# Side-chain chemistry at a nanobody–esterase interface

A protein surface that mixes nonpolar side chains with charges and exposed backbone poses a double problem: a binder must shield the nonpolar groups from water while leaving the polar ones with suitable partners. The site examined here, on an SGNH hydrolase-type esterase domain-containing protein from Microvirga, was of this kind, and the binder was a nanobody (VHH). All structures and binding outcomes were computed, and none was checked by experiment.

Target sequence: MTSQPNPFAPHWLIRDIVIASHRAAVGPGGLLFVGDSLVEGFYWNRIGSRPVLNAGYSGIWTEALEPRVPLLLQSAEPSLAVLLVGTNDAKKDCTEGALIGVMRHFEAIVRHFEEAAVPLVVMTPPPIETGKRLTGFYAKDAMASLSRRMVQAAKERAVAIVDLQRAFADGSGAAKAGVTTDGIHLSAEAYRRLHDMLERTIAAVTARRGDDQPSAEH

Starting nanobody: QVQLVESGGGLVQAGGSLRLSCAASGFTSPPGTMNWFRRAPGKEREFVAAIYWRSGFIFYTDSVQGRFTISRDHAKNTVSLQMNSLRPEDTAVYYCAARVLRRGKIYDYWGQGTRVTVSA

The predicted pose of the binder on its target:
């Protein structure tokens, strides 16, 4: 527990206001997107026929997001949620030892969705693109390690993974050229690819098996 | 008092199929999810498939996607796992699990497991 000033707090208050306004338009039963700036920047207000309530908070990290999740779930009443958090935990000075605490907060966040019986798709933190303006603010190896830990944690849970490291990293583990605008924030092309991956994943999760339509299960 | 009883395991050749069933009884609250997990010899238990009880939404681990199908029967309170195109690496003890959500607490219940052996 810390009392240090949070330079993002004024923005998060504004995001709370915007999210509450958008909630009225989206209604219950939609998709709740939760996370940091990578979620905030996701600019589709629908995936397929499903409206999106975007609860992205630029700058937010796992510990700060954790207490917000129950409130968002109560307010939004989503049928399914999409989560991307952890990017801001993997700042330049992040060590492997620090990731244990980050994963504890991440797992607590996932537990909030489990307690609400809301199906969850987890997007892993993305790779960092080299040679860009914000590259030096993030720890590439810690980001990749955090992503692997999230994938491993999912093996014990009923969550779906969209692995951004697999989707966007090159052979060195850095983001492929042009994936970001500034080293971390996704380009328009990368967001279109992310949208298409999410659309396929959500369709597969929402499909029924057995005698129902097999094409809805992929 | 909750009981989960798996059945349908056995020996099958690669490329074959098996259907596992899980009979659930004794719940005082409806489950949030019904799940299949597996443990291969010398390995950690891993998630295989889940169905969210209320919504019917279904999740699979990547290695079984497209080969395994989870389903439920509301009337019989059973969950099944149809396993097609089986591979030797699917060899494991398969466990049915229920996650029950009640007043701020999560309760996990496990069956005893059913053994599946896939021969090359």
């Amino acid at each position: 527990m810390t009392s240090q000033p949070n330079p993002f707090a004024p923005h998060w208050l504004i995001r709370d206001i915007v999210i509450a306004s958008h909630r009225a338009a989206v209604g219950p039963g939609g998709l709740l997107f939760v996370g940091d700036s990578l979620v905030e920047g996701f600019y589709w207000n629908r995936i397929g026929s499903r409206p999106v309530l975007n609860a992205g908070y630029s700058g937010i990290w796992t510990e700060a997001l954790e207490p917000r999740v129950p409130l968002l779930l109560q307010s939004a009443e989503p049928s399914l949620a999409v989560l991307l958090v952890g990017t801001n935990d993997a700042k330049k000075d992040c060590t492997e030892g620090a990731l244990i605490g980050v994963m504890r907060h991440f797992e607590a966040i996932v537990r909030h969705f489990e307690e609400a019986a809301v199906p969850l798709v987890v997007m892993t933190p993305p790779p960092i693109e080299t040679g860009k303006r914000l590259t030096g603010f993030y720890a590439k190896d810690a980001m990749a390690s955090l992503s692997r830990r999230m994938v491993q944690a999912a093996k014990e849970r009923a969550v779906a993974i969209v692995d951004l490291q697999r989707a966007f990293a090159d052979g060195s583990g850095a983001a492929k050229a042009g994936v970001t605008t500034d080293g971390i924030h996704l380009s328009a092309e990368a967001y279109r690819r992310l949208h298409d991956m999410l659309e396929r994943t959500i369709a597969a999760v929402t499909a029924r098996r057995g005698d129902d339509q097999p094409s809805a299960e992929h | 008092q909750v009981q989960l009883v798996e059945s349908g395991g056995g020996l099958v050749q690669a490329g074959g199929s098996l259907r596992l069933s899980c009979a659930a009884s004794g719940f005082t609250s409806p489950p949030g999810t019904m799940n299949w997990f597996r443990r291969a010899p010398g390995k950690e238990r891993e998630f295989v498939a889940a169905i969210y009880w209320r919504s019917g939404f279904i999740f699979y681990t990547d290695s079984v996607q497209g080969r395994f199908t989870i389903s439920r029967d509301h009337a019989k309170n059973t969950v099944s796992l149809q396993m097609n195109s089986l591979r030797p690496e699917d060899t494991a003890v398969y466990y049915c699990a229920a996650r029950v959500l009640r007043r701020g607490k999560i309760y996990d219940y496990w069956g005893q497991g059913t053994r599946v052996t896939v021969s090359a």

Residues were numbered sequentially along each chain, without an antibody scheme. In the starting model, the nanobody's second binding loop, CDR2, lay across a largely nonpolar target patch around Pro119, Ala158 and Val205. CDR3 faced a target helix bearing Glu114 and Glu115.

## CDR2 and the nonpolar patch

The first mutant, Ile58→Phe, altered a residue that formed a backbone hydrogen bond with target Val205 and rested against Arg208 and Arg209. Predicted binding decreased relative to the start. No reliable complex emerged, perhaps because the ring fitted poorly beside the paired backbones.

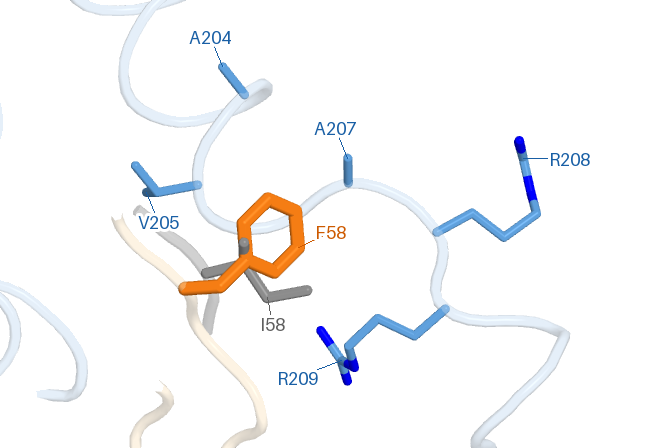
Ile58→Phe, with the old side chain in gray, the new one in orange and target residues, including Val205, Arg208 and Arg209, in blue. Only one of the repeated predictions is pictured each time, with dashes for its possible hydrogen bonds; only those that persist from model to model count as bonds in the text.

Ala50→Leu enlarged a side chain that only grazed target Ala158. The substitution was predicted to destabilize binding. The nanobody could not be placed with confidence, and leucine may have needed more room than was available.

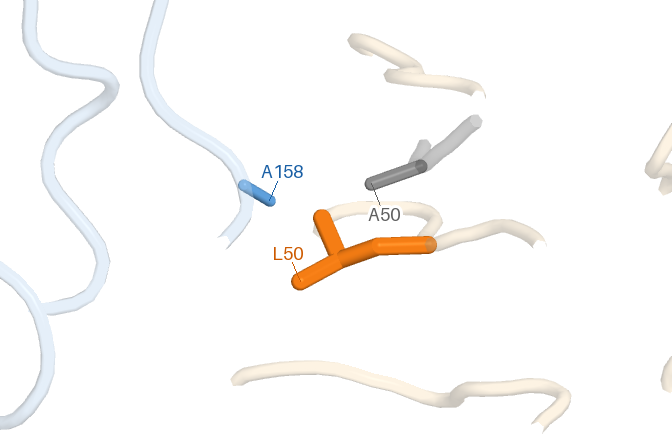
Ala50→Leu beside target Ala158.

Phe57→Ile replaced a ring that touched target Leu80, Pro119, Val205 and Thr206. This mutant was expected to bind about as tightly as the starting design, which was retained. Isoleucine kept all of these partners except Leu80, and the backbone of binder Ile58 gained a hydrogen bond to target Arg208. An aromatic ring therefore seemed dispensable here.

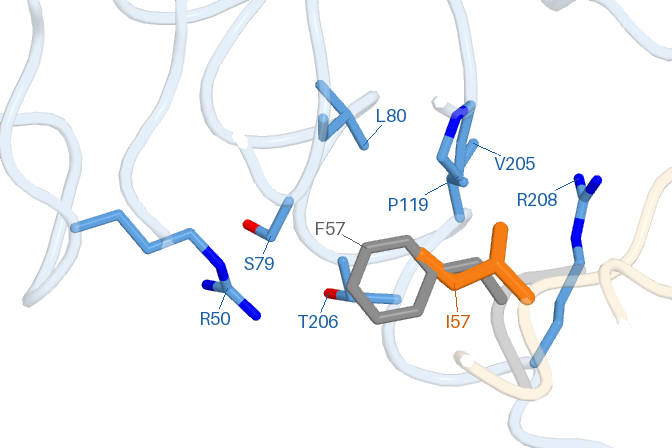
Phe57→Ile among target Leu80, Pro119, Val205 and Thr206.

## CDR3, the acidic helix and the adjoining patch

One mutant combined Phe57→Ile and Ile58→Ala, both beside target Val205, with Arg99→Leu, which removed a salt bridge to target Glu114. The computed effect was a decrease in binding, and the bound arrangement was uncertain. Since Ile57 had been tolerated alone, the shortened residue 58 or the lost charge was the likelier cause.

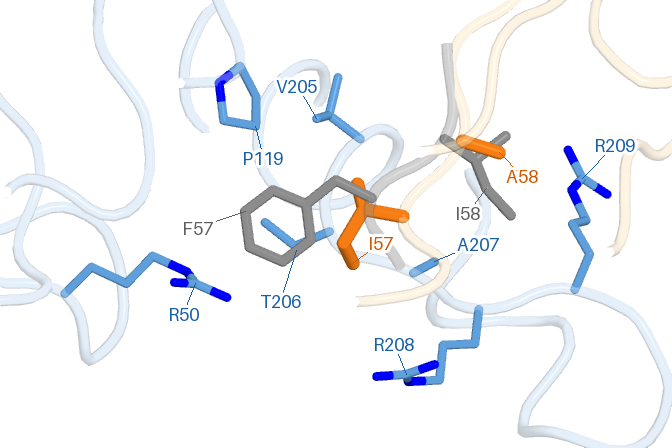
Phe57→Ile and Ile58→Ala, superimposed on the earlier pose, near target Pro119, Val205 and Arg208.

Leu101→Lys and Ile106→Leu were made together. Both original residues touched target Glu115, and Ile106 also reached target Arg111. The pair was predicted to stabilize binding and was carried forward in the best design so far. Lys101 stayed against Glu115, while Leu106 lay against both target glutamates. A positive charge near the acidic helix or a better fit of leucine could have helped, but their contributions were not separated.

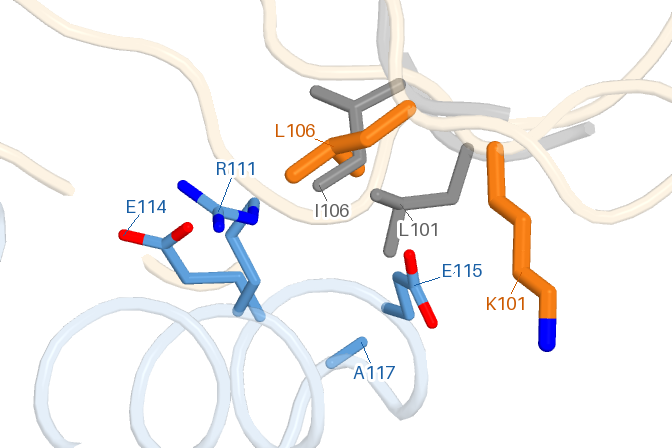
Leu101→Lys and Ile106→Leu with target Arg111, Glu114 and Glu115.

Arg99→Glu reversed the charge of the residue that lay against target Glu114 and formed a salt bridge with it. The mutant was predicted to bind far less tightly than the best design so far. It gave no dependable pose, probably because attraction had become repulsion between two carboxylates.

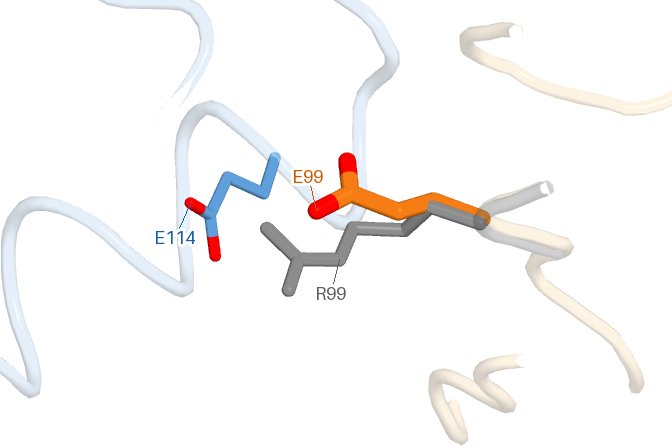
Arg99→Glu, overlaid on the earlier pose, with target Glu114.

In CDR2, Phe59→Asp replaced a ring nestled among target Pro119, Leu120, Ala158, Val159, Ala160 and Val205. Predicted binding fell sharply, and no convincing complex was obtained. Aspartate would presumably have left this space underfilled while burying a charge without a partner.

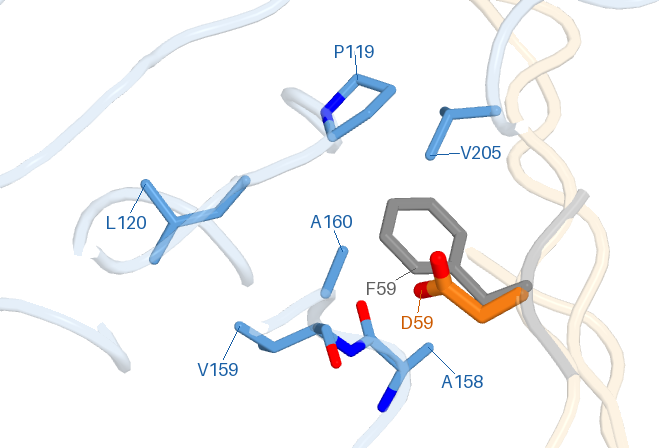
Phe59→Asp, placed on the earlier pose, among target Pro119, Leu120, Val159 and Val205.

Leu106→Thr shortened the CDR3 side chain spanning target Glu114 and Glu115. In the model, this was destabilizing for binding. Threonine reached only Glu115, and binder Phe57 exchanged its contact with target Leu80 for one with Arg209. The smaller, more polar residue probably covered the helix less well.

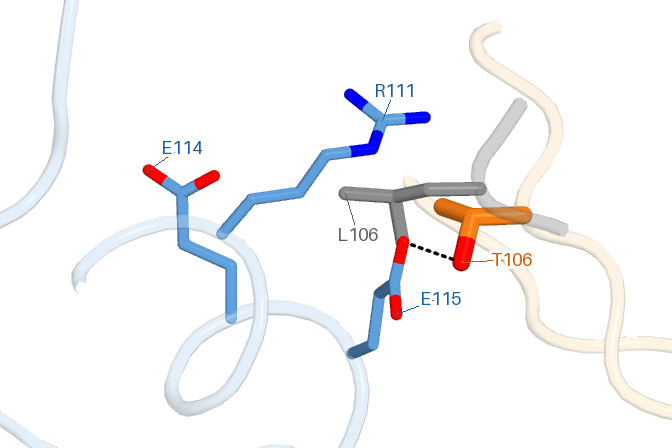
Leu106→Thr beside target Arg111, Glu114 and Glu115.

## The target loop around Ala117

Gly32→Ile added a side chain in CDR1, where glycine had scarcely reached target Ala117. This mutant was predicted to bind far more tightly and became the best design so far. Isoleucine settled against Ala117, plausibly filling a gap with nonpolar surface. Hydrogen bonds also appeared from binder Lys101 to the target Glu115 backbone and between binder Asp73 and target Ser215, while binder Arg99 kept its salt bridge but lost its packing against Glu114.

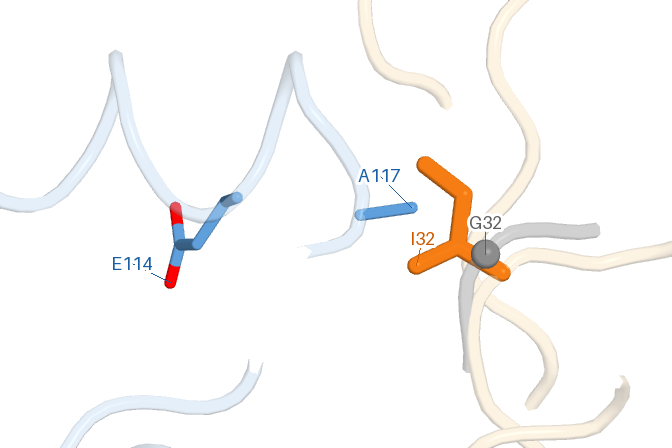
Gly32→Ile with target Glu114 and Ala117.

Tyr52→Lys replaced a CDR2 ring lying over target Ala117, Val118 and Pro119. The result was a large decrease in predicted binding. The interface could not be modelled reliably, and a flexible, charged chain was probably a poor cover for this nonpolar loop.

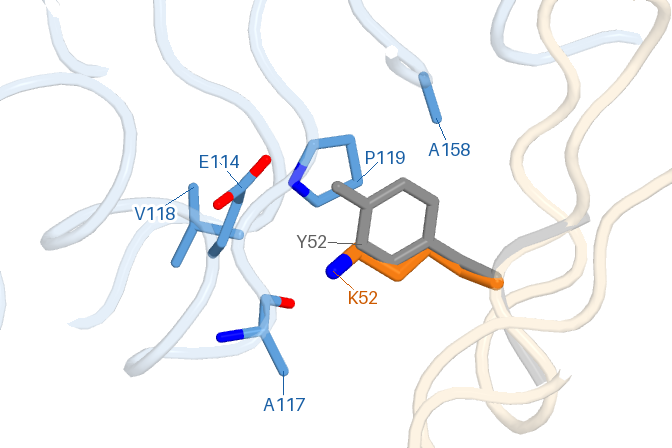
Tyr52→Lys, superimposed on the earlier pose, near target Ala117, Val118 and Pro119.

## The surfaces around target Val205 and Glu115

Phe59→Met and Leu106→His together altered the ring in the nonpolar patch and a leucine that then touched only target Glu115. The combination was predicted to be strongly destabilizing, and it yielded no trustworthy pose. Methionine may have lacked the ring's flat shape, or histidine may have suited the helix poorly; neither was tested alone.

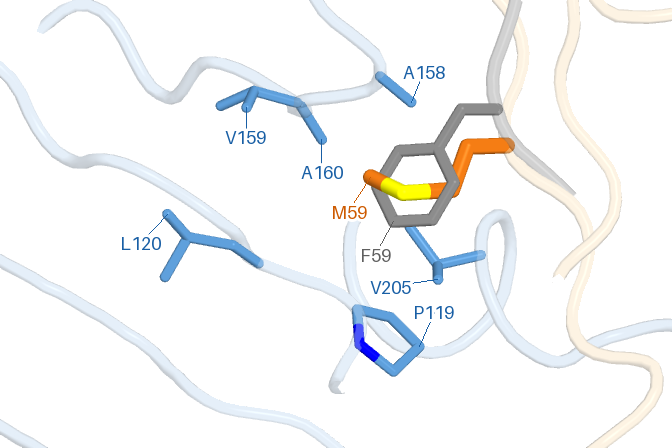
Phe59→Met among target Pro119, Ala158, Val159, Ala160 and Val205.

Ser55→Asn, Phe57→Ile and Ile58→Thr were combined in CDR2. The serine had only brushed target Pro119 and Arg208, the phenylalanine touched target Ser79, Leu80, Pro119, Val205 and Thr206, and the isoleucine paired with the Val205 backbone. The mutant was expected to bind more tightly than the best design so far, and all three substitutions were kept.

Asn55 formed a hydrogen bond to the target Ser79 backbone, Ile57 touched target Pro119, Val205 and Thr206, and Thr58 preserved the backbone pairing. Elsewhere, binder Thr69 met target Arg209, while binder Phe47 and Asp73 lost their hydrogen bonds to target Lys155 and Ser215, respectively. The new bond may have helped, and threonine, β-branched like isoleucine, may have supported an extended backbone, but no single substitution could be credited.

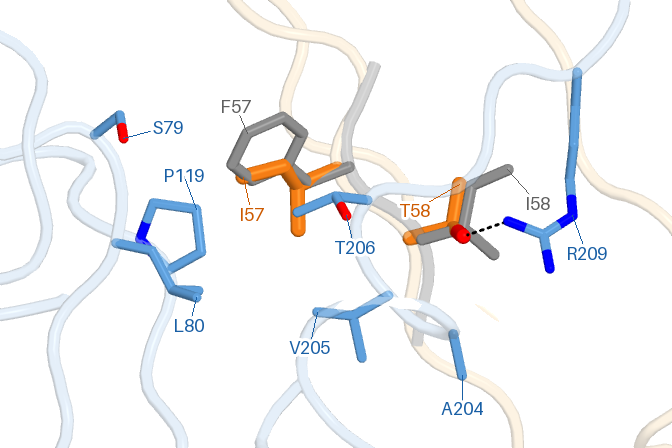
Phe57→Ile and Ile58→Thr near target Pro119, Val205 and Thr206.

Leu106→Arg introduced a charge where leucine lay against target Glu114 and Glu115. Computed binding decreased greatly. Arginine formed a salt bridge with Glu114 and still touched Glu115, but it approached the like charge of target Arg111. CDR2 also gained contacts with target Arg209 and Gly210, while Thr58 lost its bond to target Val205 and Phe59 its contact with target Leu120. Repulsion and this rearrangement probably outweighed the added salt bridge.

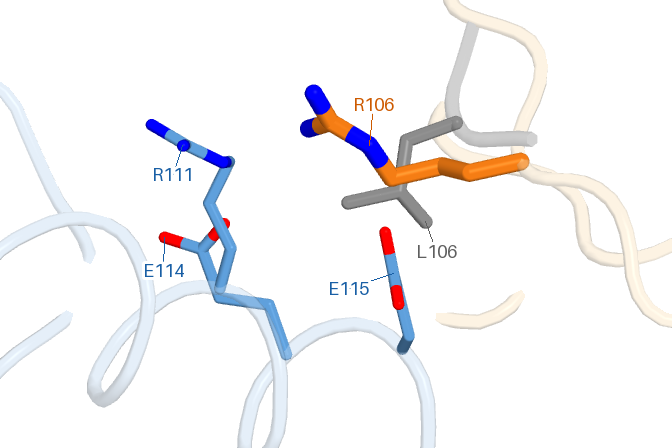
Leu106→Arg with target Arg111, Glu114 and Glu115.

Phe59→Tyr added a hydroxyl to the ring seated among target Pro119, Leu120, Ala158, Val159, Ala160 and Val205. The prediction was a severe destabilization of binding. Tyrosine nevertheless kept every partner and formed a hydrogen bond to the Leu120 backbone, so its contacts did not explain the loss. Stripping water from the hydroxyl may have cost more than the bond returned, and binder Arg99 also came near the like charge of target Arg157.

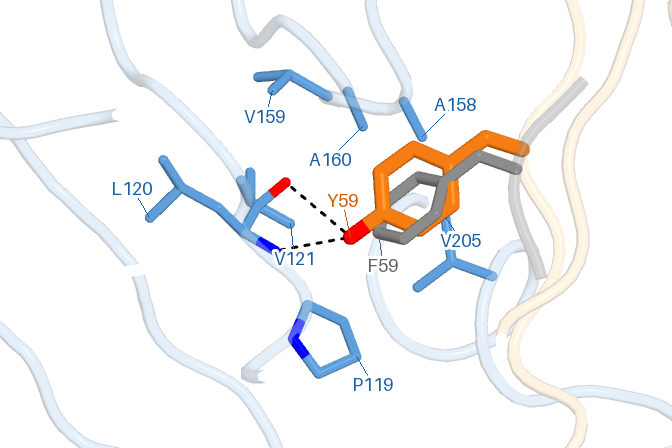
Phe59→Tyr among target Pro119, Leu120, Ala158 and Val205.

Arg99→Lys and Leu106→Gly changed both the salt-bridge partner of target Glu114 and the leucine covering Glu114 and Glu115. This mutant was predicted to bind far less tightly than the best design so far, and its placement remained uncertain. Lysine's shorter reach, the loss of leucine's packing or a more flexible loop could each have contributed.

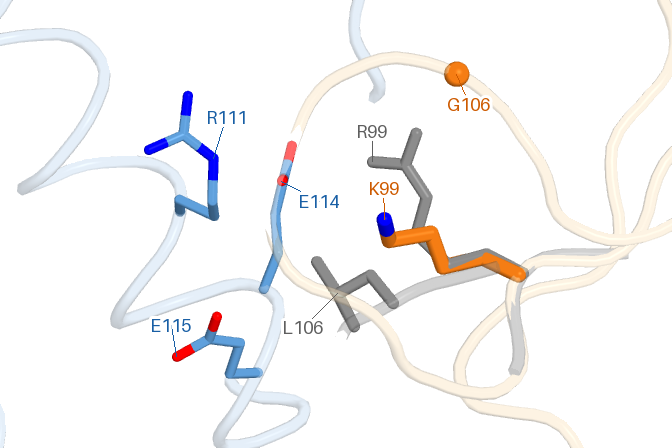
Arg99→Lys and Leu106→Gly, overlaid on the earlier pose, with target Arg111, Glu114 and Glu115.

## The interface as a whole

The best design overall carried Gly32→Ile, Ser55→Asn, Phe57→Ile, Ile58→Thr, Leu101→Lys and Ile106→Leu. Its interface was modelled with confidence, and its predicted binding was far better than that of the start.

Final sequence: QVQLVESGGGLVQAGGSLRLSCAASGFTSPPITMNWFRRAPGKEREFVAAIYWRNGITFYTDSVQGRFTISRDHAKNTVSLQMNSLRPEDTAVYYCAARVKRRGKLYDYWGQGTRVTVSA

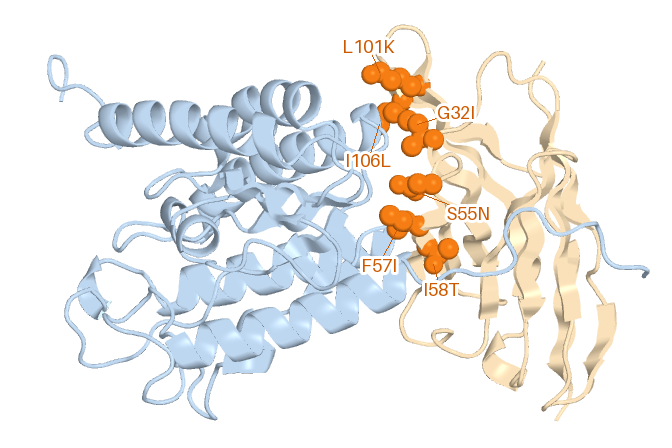
The final complex, with the target in pale blue, the nanobody in pale orange and side chains that differ from the start as orange spheres.

Over the target's nonpolar patch and adjoining loop, the predictions favored closely fitting, largely nonpolar binder residues: phenylalanine at 59, tyrosine at 52, isoleucine at 32 and a small alanine at 50. Position 57 accepted either phenylalanine or isoleucine, and position 58 did best with a β-branched residue paired to the backbone of target Val205. At the acidic helix, they favored Arg99 opposite target Glu114 and an uncharged leucine at 106. Binder Asn55 and Lys101 offered hydrogen bonds to the target backbone, although each was supported only in combination.

The predictions argued against extra bulk at binder positions 50 and 58, lysine at 52, a charge or even a hydroxyl at 59, an acid at 99, and threonine or arginine at 106. At positions 59 and 106, they preferred a well-fitted nonpolar side chain even over one that added a hydrogen bond or salt bridge.